# Designing a minibinder against an RTX toxin-activating lysine-acyltransferase

The target is an RTX toxin-activating lysine-acyltransferase from Sphingomonadales.

Target sequence: MTTQNIGTQTFGAAQPAKTVSQVLGEITWLLSQSATHKNLFISDLEWFVMPAILLEQFRLFPGPNGQPAGLVLWASISEETEQRLREHKVRLSPHEWKGGSNLWLIEMVSPFGGQEEMLVDLAESVFHGKPFKYQIAGPNGVDVVTYNSALN

Starting binder: REERRRQQAAFFRFIKSSSAPASTLFLLAILFFVYQYEEVARENGGVSEEDKDDFIDAYSKAYDYIYDNKFLAER

All structures and binding outcomes here are computed predictions, not measurements.

## F55V

The binder's Phe55, on helix 3, only grazes the target's Leu54. The F55V candidate is predicted to bind far more weakly than the starting design. It has no reliable placement on the target. With so little contact to lose, the large ring may instead support the binder's own fold.

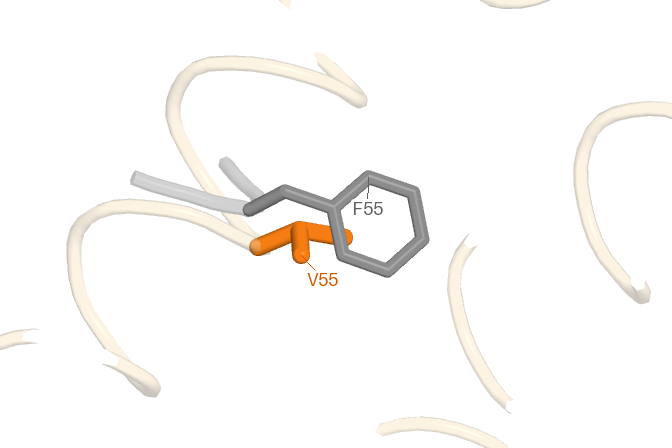
F55V with no target residue near enough to draw, in the close-up colours of gray for old side chains, orange for new and blue for the target. In every panel, a dashed line is a polar contact in that particular model; the text follows the consensus of the predictions, so the two can differ.

## I30M, G45L, I56M and D64H

Ile30, on helix 2, rests against the target's Leu45, Glu46 and Met50, and Ile56 against its Pro51, Leu55 and Pro94. The loop residue Gly45 and helix 3's Asp64 make marginal contact. Versus the best design so far, this candidate is predicted to bind much worse. Its position is uncertain. Flexible methionines may fit the hydrophobic patches poorly, or the loop may need glycine.

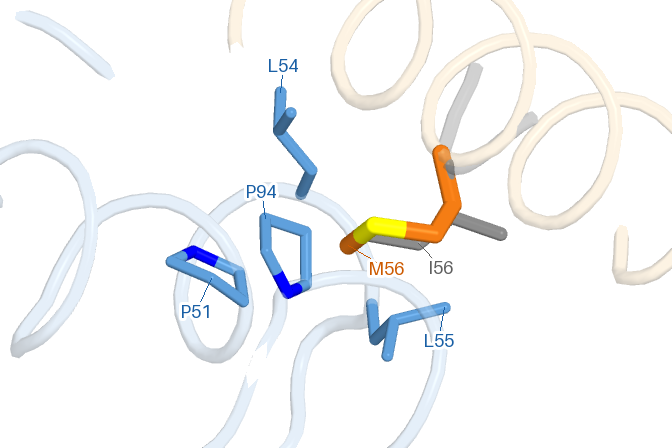
I56M beside the target's Pro51, Leu54, Leu55 and Pro94.

## I30Y, E38K, V47K and F55E

Ile30 and Phe55 are replaced again, along with the loop's Val47, which hardly meets the target, and Glu38, which lies against the target's Thr19 and Val20 and hydrogen-bonds to its Ser21. Put simply, the modelled binder sticks far less tightly. No dependable complex emerges. Losing Phe55 might suffice, given F55V, but the effects cannot be separated.

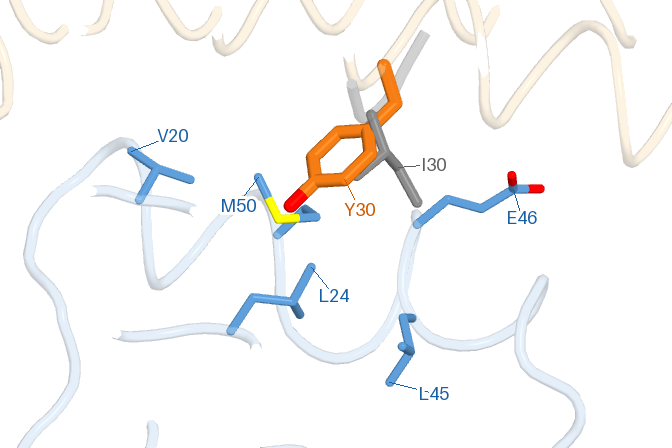
I30Y among the target's Val20, Leu24, Leu45, Glu46 and Met50.

## F26L, I30L, D53S and Y63W

Phe26, Ile30 and Tyr63 all touch the target's Glu46, with Tyr63 also reaching its Trp47 and Pro94. Asp53 forms a salt bridge with the target's Lys98. As modelled, these replacements appear to impair binding. Leu26 keeps its contact, while Leu30 and Trp63 add the target's Leu24 and Arg91, respectively. Ser53 cannot form the salt bridge, a loss that may outweigh the extra packing.

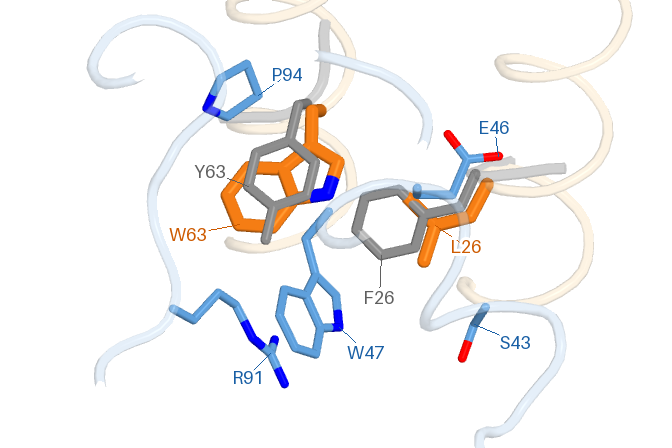
Y63W and F26L near the target's Ser43, Glu46, Trp47, Arg91 and Pro94.

## A29K

Ala29, on helix 2, has no lasting contact with the target. The A29K candidate performs better in prediction and becomes the best design so far. Lys29 reaches the target's Glu46 and forms a salt bridge, the likely source of the gain. Nearby, Tyr59 picks up the target's Pro51 and Tyr63 leaves its Trp47.

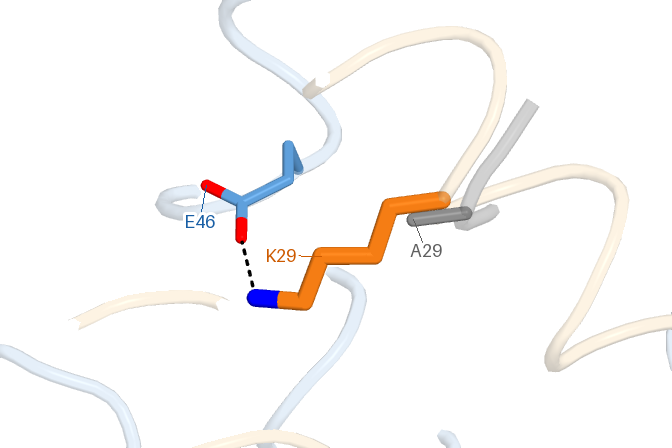
A29K and the target's Glu46.

## F26R

The ring of the binder's Phe26 lies against the target's Glu46. The F26R candidate is predicted to bind tighter than the best design so far and is carried forward. Arg26 keeps the packing and adds a salt bridge to Glu46. In this setting, that attraction seems to outweigh the nearby positive charge of the target's Arg91.

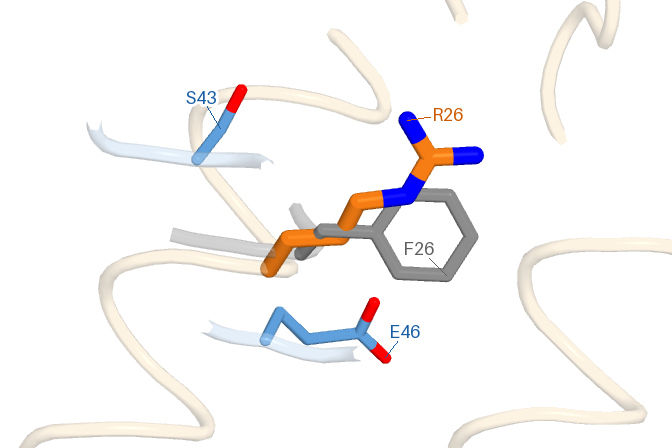
F26R beside the target's Ser43 and Glu46.

## L27D, V34I and K52P

Leu27 touches the target's Ile42 and Ser43, Val34 its Val20 and Met50, and Lys52 its Leu55 and, through a salt bridge, Glu56. Versus the best design so far, predicted binding is far worse. The binder finds no convincing position. Proline may disrupt helix 3, and aspartate suits a hydrophobic neighbour poorly, so V34I cannot be judged separately.

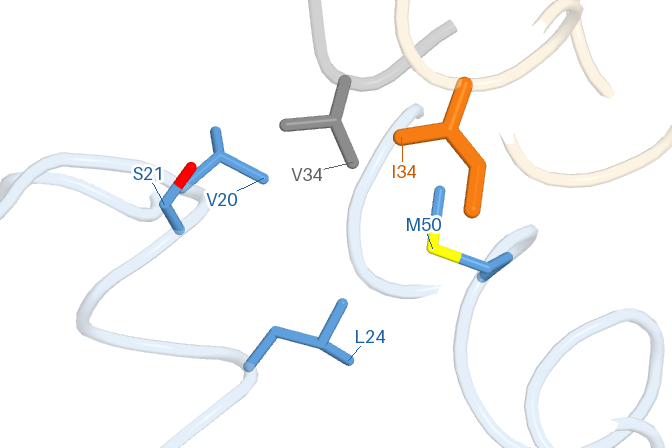
V34I, overlaid on the earlier design's pose, with the target's Val20, Ser21, Leu24 and Met50.

## Y37R, Y63H and Y67E

Tyr37, on helix 2, covers the target's Val20 and Leu54 and hydrogen-bonds to its Glu56. Tyr63 lies against the target's Glu46, Ser93 and Pro94, while Tyr67 makes no regular contact. Put simply, this candidate is expected to stick more tightly, and all three replacements are kept.

Arg37 still covers Val20 and Leu54, hydrogen-bonds to the latter's backbone and forms a salt bridge with Glu56. His63 hydrogen-bonds to Glu46. These polar pairings may together offset Glu67's like charge near Glu46 and the loss of Arg26's salt bridge.

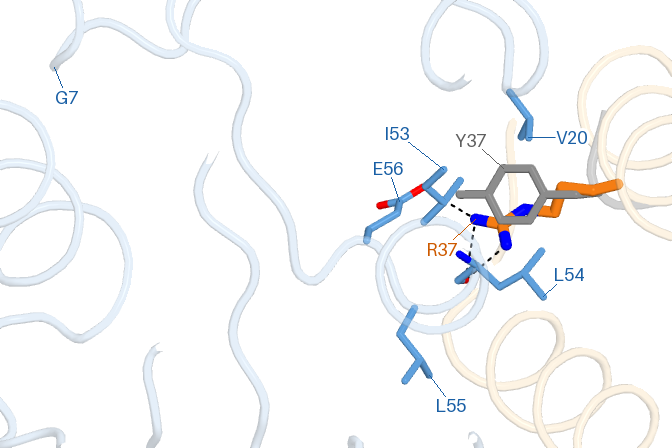
Y37R with the target's Val20, Leu54 and Glu56.

## K29S

The binder's Lys29 holds a salt bridge to the target's Glu46. In the model, K29S appears to leave binding about unchanged, and it is not adopted. Ser29 loses contact, but Arg26 regains its bridge to Glu46, suggesting that the basic residues can substitute for each other.

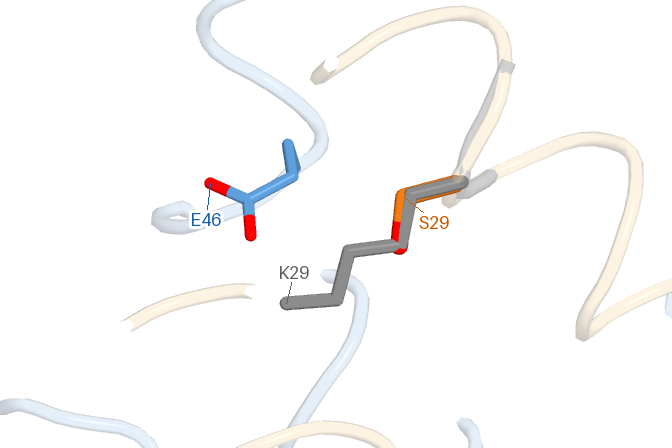
K29S and the target's Glu46.

## Q7E, F12L, K29N and V40H

Gln7 and Phe12, on helix 1, and Val40, on helix 2, have no persistent target contacts. Lys29 pairs with the target's Glu46. This candidate is predicted to outperform the best design so far and takes its place.

Asn29 hydrogen-bonds to Glu46, Tyr59 gains a hydrogen bond there too, and Ile56 reaches the target's Leu54. This polar network may help, although the other replacements, still out of contact, could act through the fold.

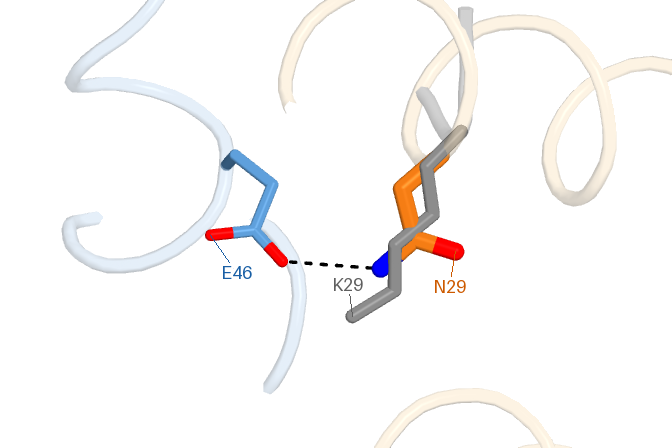
K29N and the target's Glu46.

## L27V

The binder's Leu27 leans on the target's Ile42 and Ser43. The L27V candidate and the best design so far are predicted to bind about the same, so leucine stays. The shorter valine touches only Ser43, suggesting that the Ile42 contact contributes little.

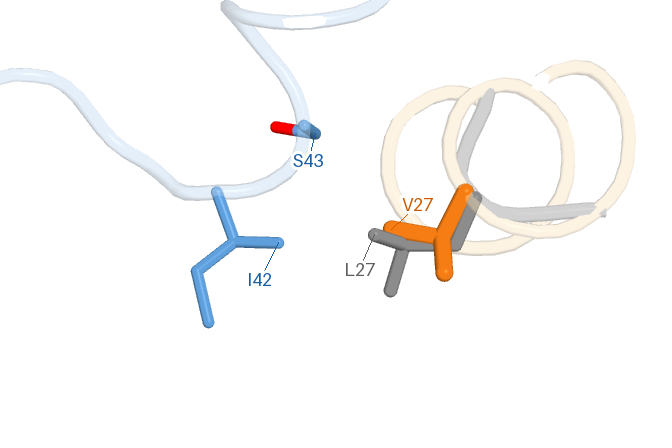
L27V beside the target's Ile42 and Ser43.

## R26K, L27I and D68E

Arg26 rests on the target's Glu46 and Leu27 on its Ile42 and Ser43, while Asp68 has no settled contact. Versus the best design so far, this candidate binds about equally well in prediction and is not kept. Lys26 adds the target's Ser43, Ile27 retains leucine's partners and Glu68 stays out of contact. Each replacement conserves its chemistry, which probably explains the tie.

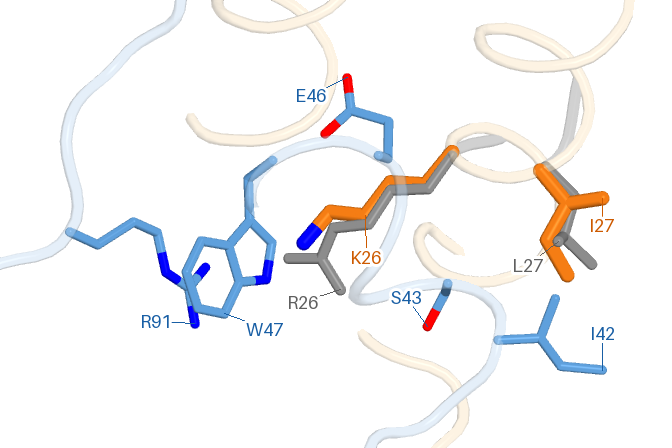
R26K and L27I near the target's Ile42, Ser43, Glu46 and Arg91.

## I30R, V34L and E38Q

Along helix 2, Ile30 and Val34 flank the target's Met50, and Glu38 hydrogen-bonds to its Thr19 and Ser21 and the backbone of Val20 and Ser21. Put simply, the candidate is predicted to stick much less tightly. No trustworthy arrangement results. Arginine may bury a charge, leucine may crowd the surface, and glutamine may accept backbone hydrogen bonds less well.

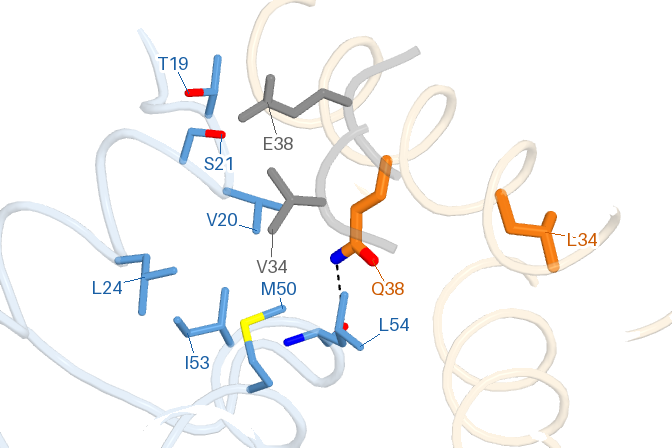
E38Q and V34L with the target's Thr19, Val20, Ser21 and Met50.

## R26F

Arg26 touches the target's Glu46, now without a salt bridge, and sits near its Arg91. The modelled return to phenylalanine appears to leave binding essentially unaffected, and arginine stays. Phe26 keeps the packing and removes the like-charge pairing. Arginine's earlier advantage probably depended on the bridge it has since lost.

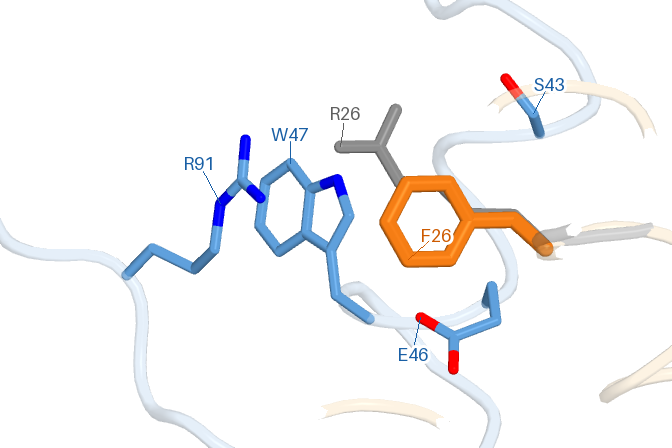
R26F near the target's Ser43, Glu46, Trp47 and Arg91.

## E38L, I56V and H63Q

Glu38 bonds to the target's Thr19 to Ser21 segment, Ile56 nestles among its Pro51, Leu54, Leu55 and Pro94, and His63 hydrogen-bonds to its Glu46. This candidate performs far worse in prediction than the best design so far. Its placement is unresolved. Leucine cannot make glutamate's hydrogen bonds and valine fills less space, but neither is isolated as the cause.

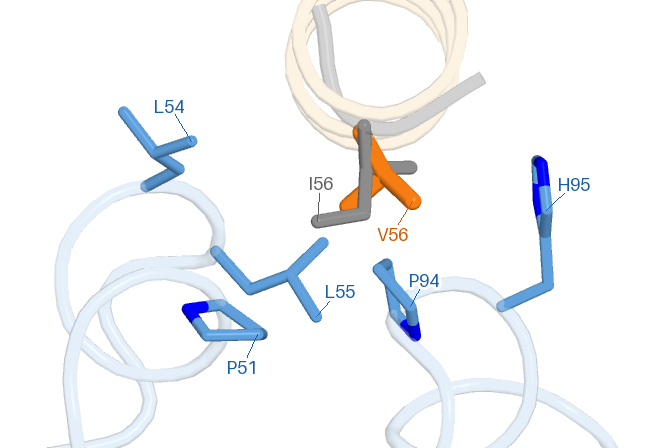
I56V among the target's Pro51, Leu54, Leu55, Pro94 and His95.

## R26Y

The binder's Arg26 still lies on the target's Glu46, close to its Arg91. The R26Y candidate is expected to bind about as tightly as the best design so far and is not adopted. Tyr26 packs against Glu46 as phenylalanine does, so charge again seems dispensable here.

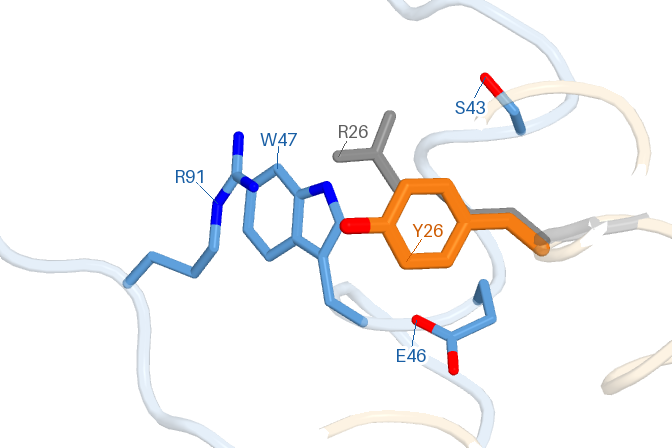
R26Y near the target's Ser43, Glu46, Trp47 and Arg91.

## R26Y, R37Y, Y59K and H63A

Arg26 touches the target's Glu46, and Arg37 pairs with its Glu56. Tyr59 and His63 both hydrogen-bond to Glu46 and meet the target's Pro94, with Tyr59 also covering its Met50 and Leu54. Versus the best design so far, this candidate is predicted to bind far worse.

Lys59 gains a salt bridge to Glu46, but neither it nor Ala63 reaches Pro94, and Tyr37 offers Glu56 only a hydrogen bond. Since R26Y alone is neutral, the cost probably lies among the other replacements.

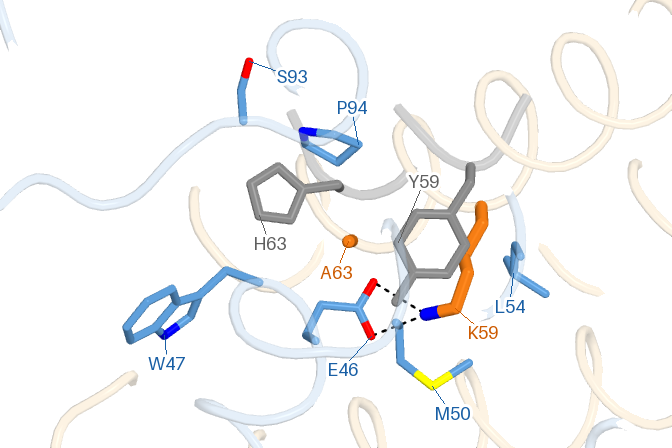
Y59K and H63A with the target's Glu46, Met50, Leu54 and Pro94.

## The resulting design

The best design overall carries Q7E, F12L, F26R, A29N, Y37R, V40H, Y63H and Y67E. It is predicted to bind far better than the start, through a confidently modelled interface.

Final binder: REERRREQAAFLRFIKSSSAPASTLRLLNILFFVYQREEHARENGGVSEEDKDDFIDAYSKAHDYIEDNKFLAER

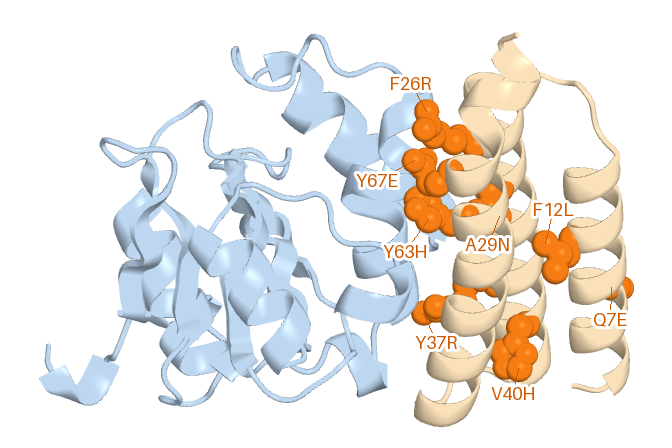
The final complex, with the target pale blue, the binder pale orange and side chains that differ from the start as orange spheres.

## What the predictions favor

The predictions favor hydrophobic packing bordered by matched polar groups, with helices 2 and 3 carrying the interface. The binder's Ile30, Val34, Ile56 and Tyr59 cover the target's Val20, Leu45, Met50, Leu54 and Pro94. Every candidate that alters them fares worse, though always with other replacements present.

The target's Glu46 suits hydrogen-bond donors at binder positions 29, 59 and 63, or a basic side chain that reaches it. Its Glu56 pairs with Arg37 and Lys52, its Lys98 with Glu49 and Asp53, and its Arg91 with Glu67. Its Thr19 to Ser21 segment takes an acceptor, Glu38.

Position 26 ultimately tolerates basic or aromatic side chains, and position 27 accepts leucine, isoleucine or valine. The predictions argue against charges in the hydrophobic patch, proline within helix 3 and loss of Glu38's hydrogen bonds. They also warn against shrinking Phe55, which appears to matter despite scarcely touching the target.